User: The target is a TNase-like domain-containing protein from Gammaproteobacteria.

Target sequence: MLKKILTTTLLYFVFNAPIMAETFYGKVVRVSDGDTIKVLTDASCTGTYQCTDGKKEHRIRLAEIDTPESKQPWGKKAKQALLSIVGGKVVRVEQTDVDRYGRIVGHIYVDDLWVNGQLVKTGNAWVYRRYAKSTELFSYEQEAKQNGVGLWALPEAERIPPWEWRRKK

Starting minibinder: QESPARRRTRRQYRRLRRELEARGDEELVARFDQVMSQFLRMMAFEDENGIPPEDPENRFDPEDFVRLQ

A model of the two together, with the target as the first chain:
């Protein structure tokens, strides 16, 4: 019985292994808000991608963070911050998931700069604690709060988590 | 080569930049230059590839950048 349970557990973990992360490059053609971009991939196909007829557009949701909504305090500033870092540039996308809306969920990089982390560090994003796995993000957020940077400079009544803001609608 | 929208944005950039310069905050001007450089680069890519402009409600607005400072 014990050996049978261990064998079943091992097979369970193997069959339920997380999907391997995919890495690709895309040119940023839209910054929709502080945590959502659209990228175009090159017309040429490489690796495991399916190409249909040329450049493919992907909506990217930045993993593990949540930025103020467009009409929320700091929402436009968060969008401007993301635009300043990634606009018109080629970013590296490390895909971790696809959400129910068909967006790629991932970490994005410009050269060696981890954009998700930079937004938290500069007070332009909250750590999405329900989904966050990167321990650095918690340290970055706490440091931003302590230093009163970005959204953390707002009056306390205006520092509403975006997931709470969305519920008020 | 340059679309009418990109030309208007470039004129808007020059005007707003002068307004920011008059405030005497060199760091703010540098931040504006950076965001405008990236925005104009995206518009140039749109022009070169026949990509439709972004919907106005989702589009970056340089006036908003200046107003929020």
């Amino acid at each position: 019985m014990l050996k049978k349970i261990l064998t079943t557990t091992l097979l369970y973990f193997v069959f339920n292994a997380p999907i391997m992360a995919e890495t690709f490059y895309g040119k940023v053609v839209r910054v929709s808000d502080g945590d959502t971009i659209k990228v175009l991939t090159d017309a040429s196909c490489t690796g495991t991608y399916q190409c249909t007829d040329g450049k493919k557009e992907h909506r990217i949701r930045l993993a593990e963070i949540d930025t103020p909504e467009s009409k929320q305090p700091w929402g436009k500033k968060a969008k401007q911050a993301l635009l300043s870092i990634v606009g018109g540039k080629v970013v590296r996308v490390e895909q971790t998931d696809v959400d129910r809306y068909g967006r790629i969920v991932g970490h994005i990089y410009v050269d060696d700069l981890w954009v998700n982390g930079q937004l938290v560090k500069t007070g332009n994003a909250w750590v999405y604690r329900r989904y966050a796995k990167s321990t650095e993000l918690f340290s970055y957020e706490q440091e931003a709060k302590q230093n009163g940077v970005g959204l953390w400079a707002l009056p306390e009544a205006e520092r509403i988590p975006p997931w709470e803001w969305r519920r008020k609608k | 080569q340059e679309s009418p929208a990109r030309r208007r944005t470039r004129r808007q950039y020059r005007r707003l930049r002068r307004e920011l310069e008059a405030r005497g905050d060199e760091e703010l001007v540098a931040r504006f230059d950076q965001v405008m450089s990236q925005f104009l680069r995206m518009m140039a890519f749109e022009d070169e590839n026949g990509i439709p402009p972004e919907d106005p409600e989702n589009r970056f607005d340089p006036e908003d950048f200046v107003r929020l400072q």

Reply: All structures and binding effects here are predictions, not measurements, and may be mistaken.

User: Phe65, in the binder's third helix, rests against target Gln80. Which binds more strongly, Phe65Trp or the starting design?

Reply: The starting design, by a wide predicted margin. The mutant has no reliable placement on the target, perhaps because the larger indole ring does not fit beside Gln80.

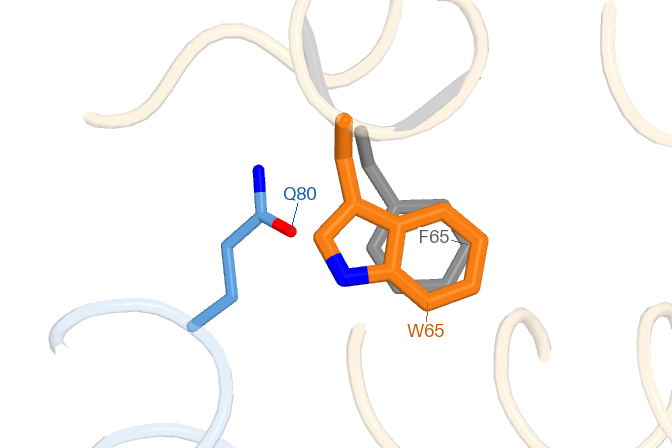
Phe65Trp overlaid on the earlier pose near target Gln80, with the old side chain gray, the new orange and target residues blue. Only one of the repeated predictions is pictured each time, with dashes for its possible hydrogen bonds; the text goes by what most predictions agree on, which may be fewer bonds.

User: Asn49, in the binder's second helix, hydrogen-bonds to target Lys55. Would Asn49His impair recognition?

Reply: No, predicted recognition improves. Histidine hydrogen-bonds to target Asp53 instead and packs against it, so its ring may suit this target loop better than the smaller amide. Asn49His is carried forward.

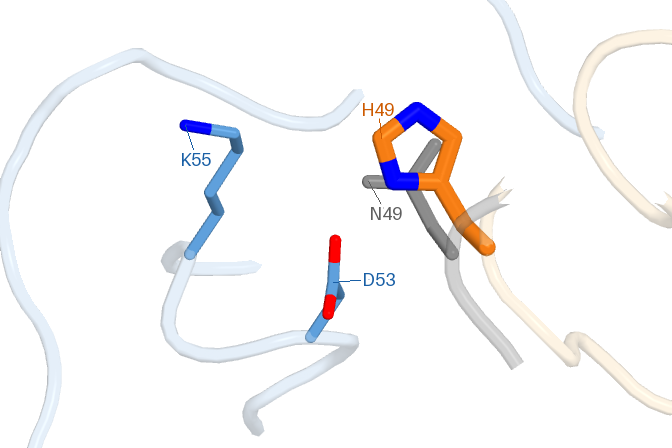
Asn49His with target Asp53 and Lys55.

User: Binder Leu68, in the third helix, touches target Lys76 and Lys77, and its backbone hydrogen-bonds to Lys77. How does Leu68Glu affect the favourability of binding?

Reply: It is essentially unaffected in the prediction. Glutamate keeps only the Lys76 contact, with no salt bridge, while binder Val35 gains a contact with target Gln80 that may compensate. Leu68 stays.

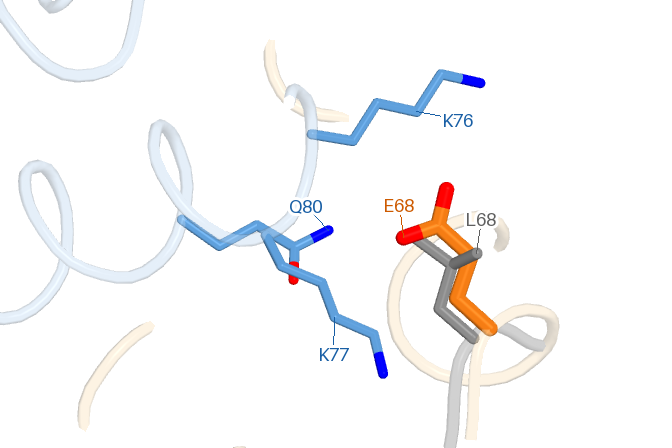
Leu68Glu with target Lys76, Lys77 and Gln80.

User: In the binder's loop, Ile51 touches target Thr52, and Phe60 lies against target Gln80 and Leu83. How does Ile51Thr/Phe60Val rank against the best design so far?

Reply: Its predicted binding is far weaker, and no dependable complex emerges. Both replacements remove nonpolar surface, a plausible cause, but their effects cannot be separated.

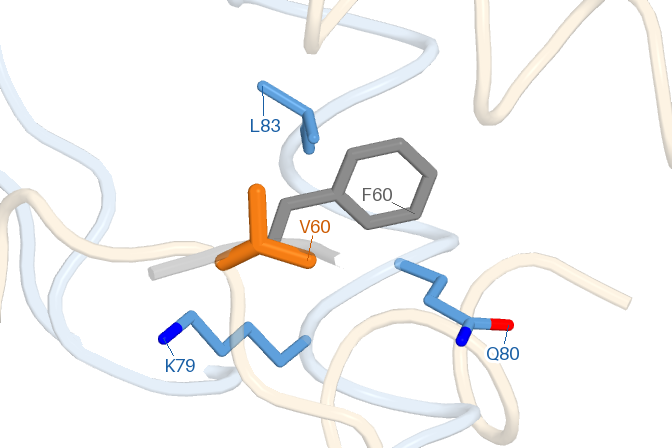
Phe60Val overlaid on the earlier pose near target Lys79, Gln80 and Leu83.

User: Binder Gln38, in the second helix, touches target Ser84 and Gly87, while the backbone of binder Pro52 hydrogen-bonds to target Arg30. Is it true that Gln38His/Pro52Trp would impair recognition?

Reply: True, and the predicted loss is large, leaving the binding position uncertain. Removing proline may loosen the binder's loop, or either new ring may fit poorly.

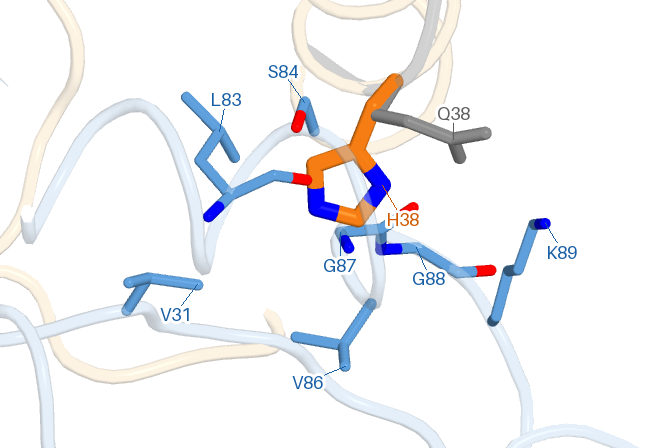
Gln38His overlaid on the earlier pose near target Leu83, Ser84 and Gly87.

User: Gln38His/Glu54Gln also changes binder Glu54, a loop residue lying against target Arg30. Does binding become more or less favourable?

Reply: Less favourable, as modelled, and the binder sits differently. Its His38 hydrogen-bonds to target His58 and touches Ile104, while its Gln54 only grazes target Thr96, Asp97 and Tyr131. The pair may suit the original site less well, though neither replacement can be singled out.

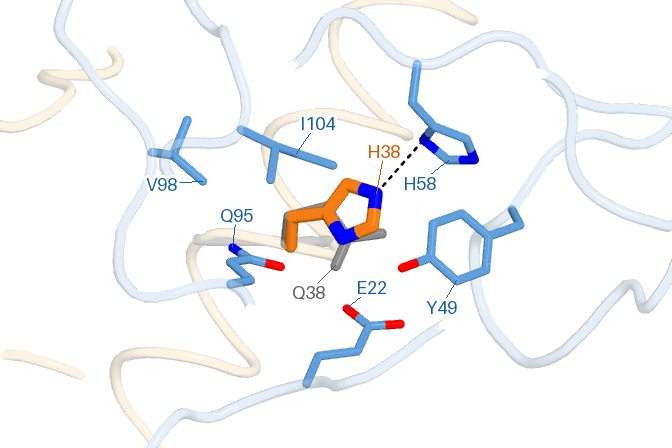
Gln38His near target His58 and Ile104, with the earlier binder overlaid on the mutant's pose.

User: Glu54Asp shortens that neighbour of target Arg30 but keeps its charge. Which binds more strongly, this mutant or the best design so far?

Reply: Neither; they look equivalent in the prediction. Aspartate still touches Arg30 and adds a salt bridge, whose benefit may be offset by the cost of shedding water. Glu54 stays.

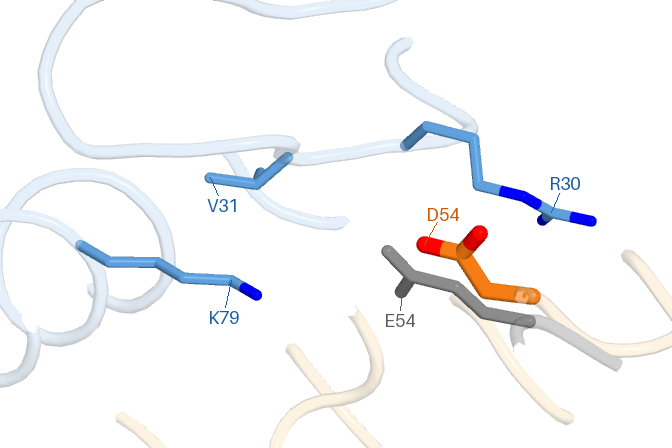
Glu54Asp with target Arg30, Val31 and Lys79.

User: Binder Phe45, in the second helix, covers target strand residues Lys27, Val29 and Leu40, and binder Phe60 meets target Gln80 and Leu83. Would Phe45Gly/Phe60Met harm recognition?

Reply: Yes, predicted recognition suffers greatly, with no convincing bound arrangement. Both aromatic rings are gone, and glycine can destabilise a helix; any of these changes could contribute.

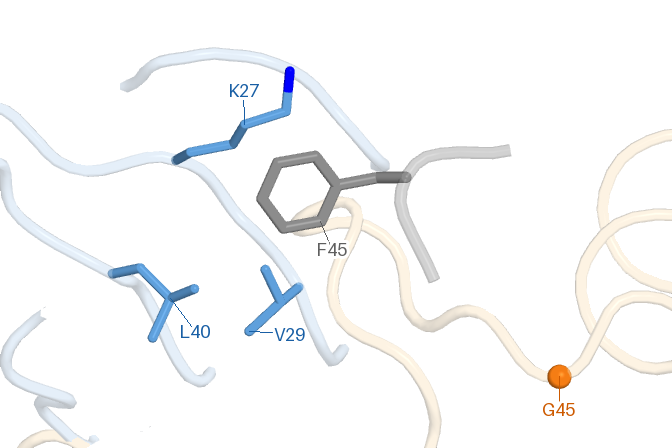
Phe45Gly overlaid on the earlier pose near target Lys27, Val29 and Leu40.

User: Binder His49 bonds to target Asp53, and binder Glu54 touches target Arg30. What does His49Asn/Glu54Asp do to the favourability of binding?

Reply: It drops sharply in the prediction, and the placement becomes unreliable. Losing histidine probably contributes, since Glu54Asp alone is neutral. Yet the starting design also has Asn49, so the contacts do not explain so large a drop.

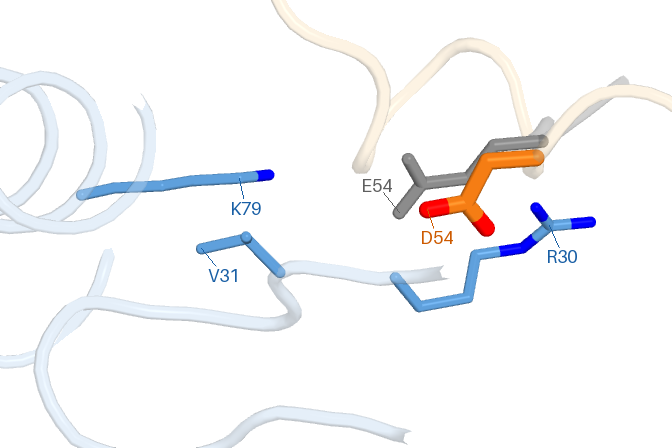
Glu54Asp in the double mutant, with target Arg30, Val31 and Lys79.

User: Phe60Ser changes only the binder ring lying on target Gln80 and Leu83. How does it rank?

Reply: The best design so far is predicted to bind much more strongly. The mutant lacks a credible docking position, suggesting that small, polar serine cannot replace the ring's packing against this target helix.

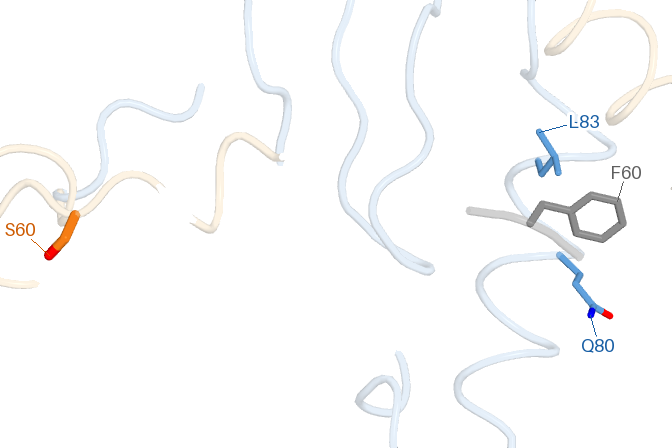
Phe60Ser overlaid on the earlier pose near target Gln80 and Leu83.

User: Ile51Asp replaces the binder's contact with target Thr52. Would recognition be impaired?

Reply: Yes, severely, according to the prediction, and no clear binding mode remains. Aspartate probably gives up nonpolar packing and puts a charge where it is costly to bury.

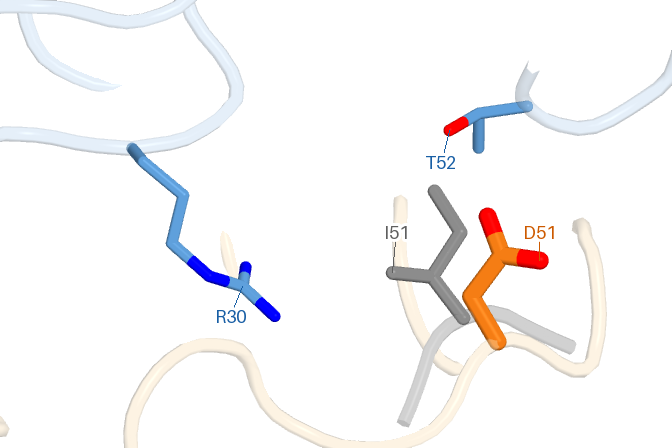
Ile51Asp overlaid on the earlier pose near target Arg30 and Thr52.

User: Gln38Asn/Phe60Asn alters the binder's contacts with target Ser84 and Gly87, and with Gln80 and Leu83, respectively. How does the favourability of binding change?

Reply: It is computed to fall steeply, with no trustworthy complex. Given Phe60Ser, losing the ring could be enough; this pair does not reveal what Asn38 does alone.

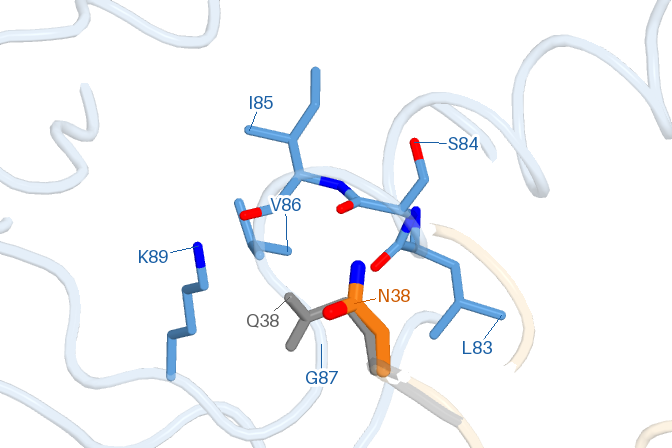
Gln38Asn overlaid on the earlier pose near target Leu83, Ser84 and Gly87.

User: Binder Asp64, in the third helix, forms a salt bridge with target Lys76. Is Asp64Glu stronger or weaker than the best design so far?

Reply: Neither; predicted binding is about equal. Glutamate touches Lys76 without the bridge, and binder Phe39 loses contact with target Leu83, so neither interaction seems decisive. Asp64 stays.

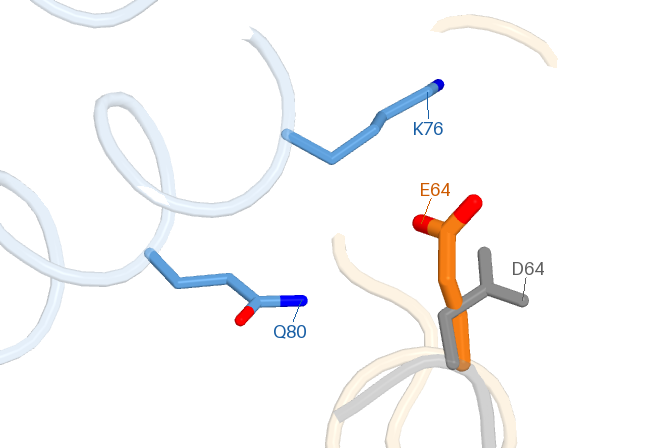
Asp64Glu with target Lys76 and Gln80.

User: Gln38Leu/Leu68Glu changes the binder residues beside target Ser84 and Gly87, and Lys76 and Lys77, respectively. Would it weaken recognition?

Reply: Yes, the predicted damage is large, and the binder cannot be placed with confidence. Leu68Glu alone is neutral, which casts suspicion on Leu38 or the combination. Leucine's side chain cannot hydrogen-bond to the nearby target backbone.

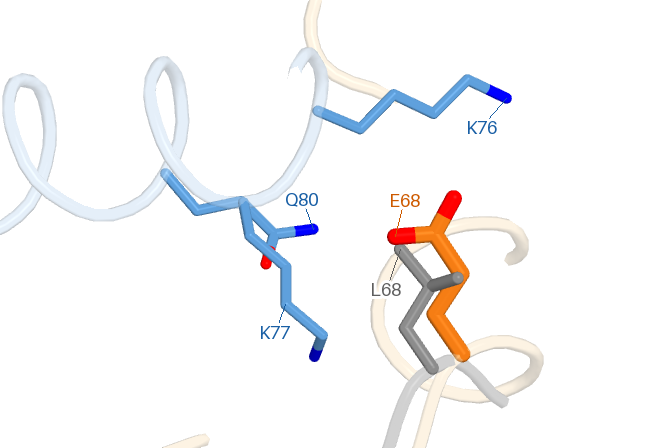
Leu68Glu in the double mutant, with target Lys76, Lys77 and Gln80.

User: Binder Glu46, in the second helix, forms a salt bridge with target Arg30. How does Glu46Arg affect the favourability of binding?

Reply: It goes up in the prediction. Arginine lies against target Val29 and hydrogen-bonds to its backbone. Binder Met42 gains contacts with target Val28 and Gly88, and binder Ile51 with target Val29. This closer fit along the strand apparently outweighs the lost bridge. Glu46Arg is kept alongside Asn49His.

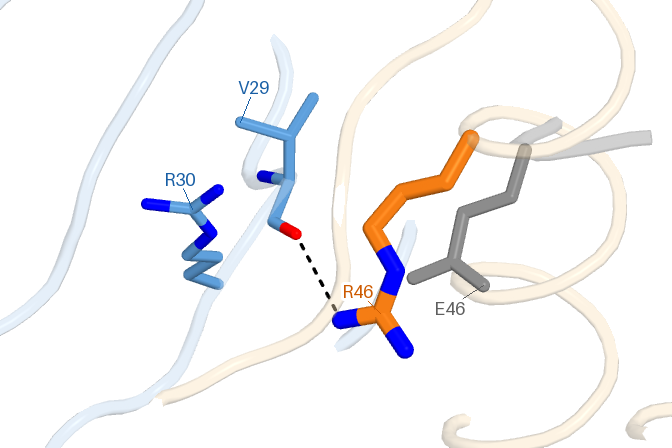
Glu46Arg with target Val29 and Arg30.

User: Phe60Arg replaces the binder ring against target Gln80 and Leu83. Which binds more strongly, the mutant or the best design so far?

Reply: The best design so far is far stronger in the prediction, and the mutant has no well-defined position. Arginine is large, but its flexible, charged side chain probably cannot reproduce the ring's hydrophobic packing.

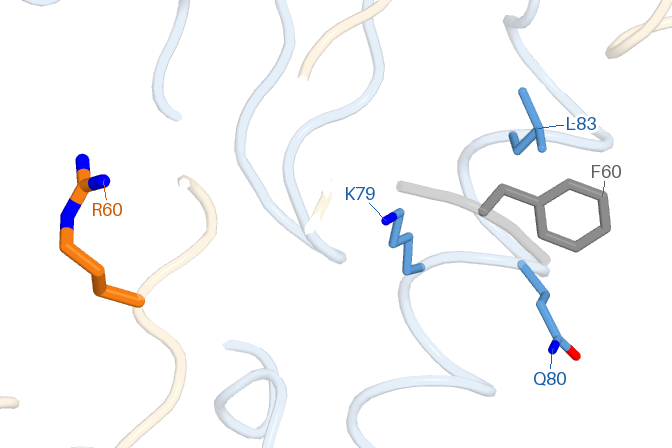
Phe60Arg overlaid on the earlier pose near target Lys79, Gln80 and Leu83.

User: In the binder's second helix, Val35 touches target Leu83 and Ser84, and Gln38 now touches target Ser84, Gly87 and Lys89. Would Val35Leu/Gln38Asn impair recognition?

Reply: No, predicted recognition improves greatly. Leucine keeps valine's contacts and also reaches target Gln80. Asparagine hydrogen-bonds to the backbone of target Leu83 and Ser84 while touching Gly87. Elsewhere, the backbone of binder Pro53 gains a hydrogen bond to target Arg30, binder Arg46 comes close to that like-charged residue, and binder Gln34 loses contact with target Ser84.

The longer leucine and shorter amide probably fit the end of the target helix better, though neither earns the credit alone. Both are carried forward.

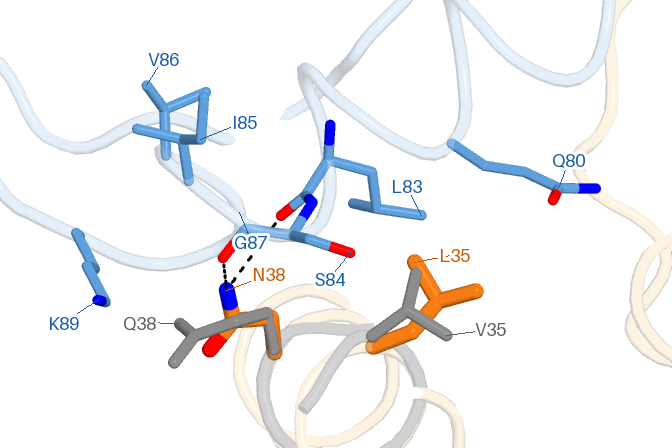
Val35Leu/Gln38Asn with target Gln80, Leu83, Ser84 and Gly87.

User: Binder Glu54 still lies against target Arg30. What happens to the favourability of binding with Glu54Tyr?

Reply: It is predicted to fall a long way, with no reliable bound structure. A bulky, neutral ring may crowd the loop while removing attraction to Arg30. Glu54 stays.

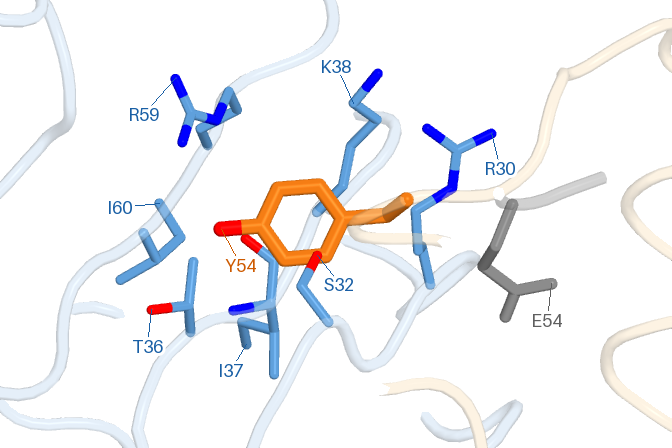
Glu54Tyr overlaid on the earlier pose near target Arg30, Ser32 and Lys38.

User: Which design is best overall?

Reply: The one carrying Val35Leu/Gln38Asn/Glu46Arg/Asn49His. It has a confidently modelled interface and far better predicted binding than the start.

Its sequence: QESPARRRTRRQYRRLRRELEARGDEELVARFDQLMSNFLRMMAFRDEHGIPPEDPENRFDPEDFVRLQ

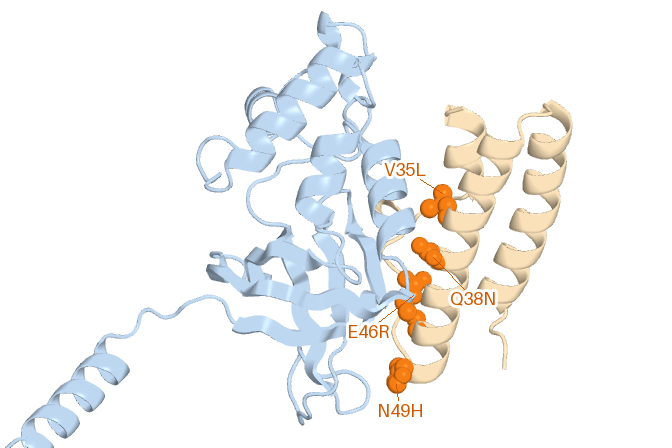
The final complex, with the target pale blue, the binder pale orange and side chains that differ from the start as orange spheres.

User: What does this target want from a binder?

Reply: The predictions favour nonpolar packing combined with hydrogen bonds to the target's backbone. Against the target helix around Gln80 to Ser84, they favour binder Leu35 paired with the short amide of Asn38, plus phenylalanines at 60 and 65. Along the target strand around Val29, binder Met42, Phe45 and Ile51 supply packing, and the long Arg46 reaches the backbone. Binder His49 suits target Asp53, while the binder's loop backbone and either acid at 54 meet target Arg30.

They disfavour serine or arginine at binder position 60, tryptophan at 65, aspartate at 51 and tyrosine at 54. Histidine or leucine at 38, glycine at 45 and tryptophan at 52 fare poorly too, but appear only in pairs. Positions 64 and 68 each tolerate glutamate. Salt bridges are a poor guide here: close fit appears to matter more than pairing charges.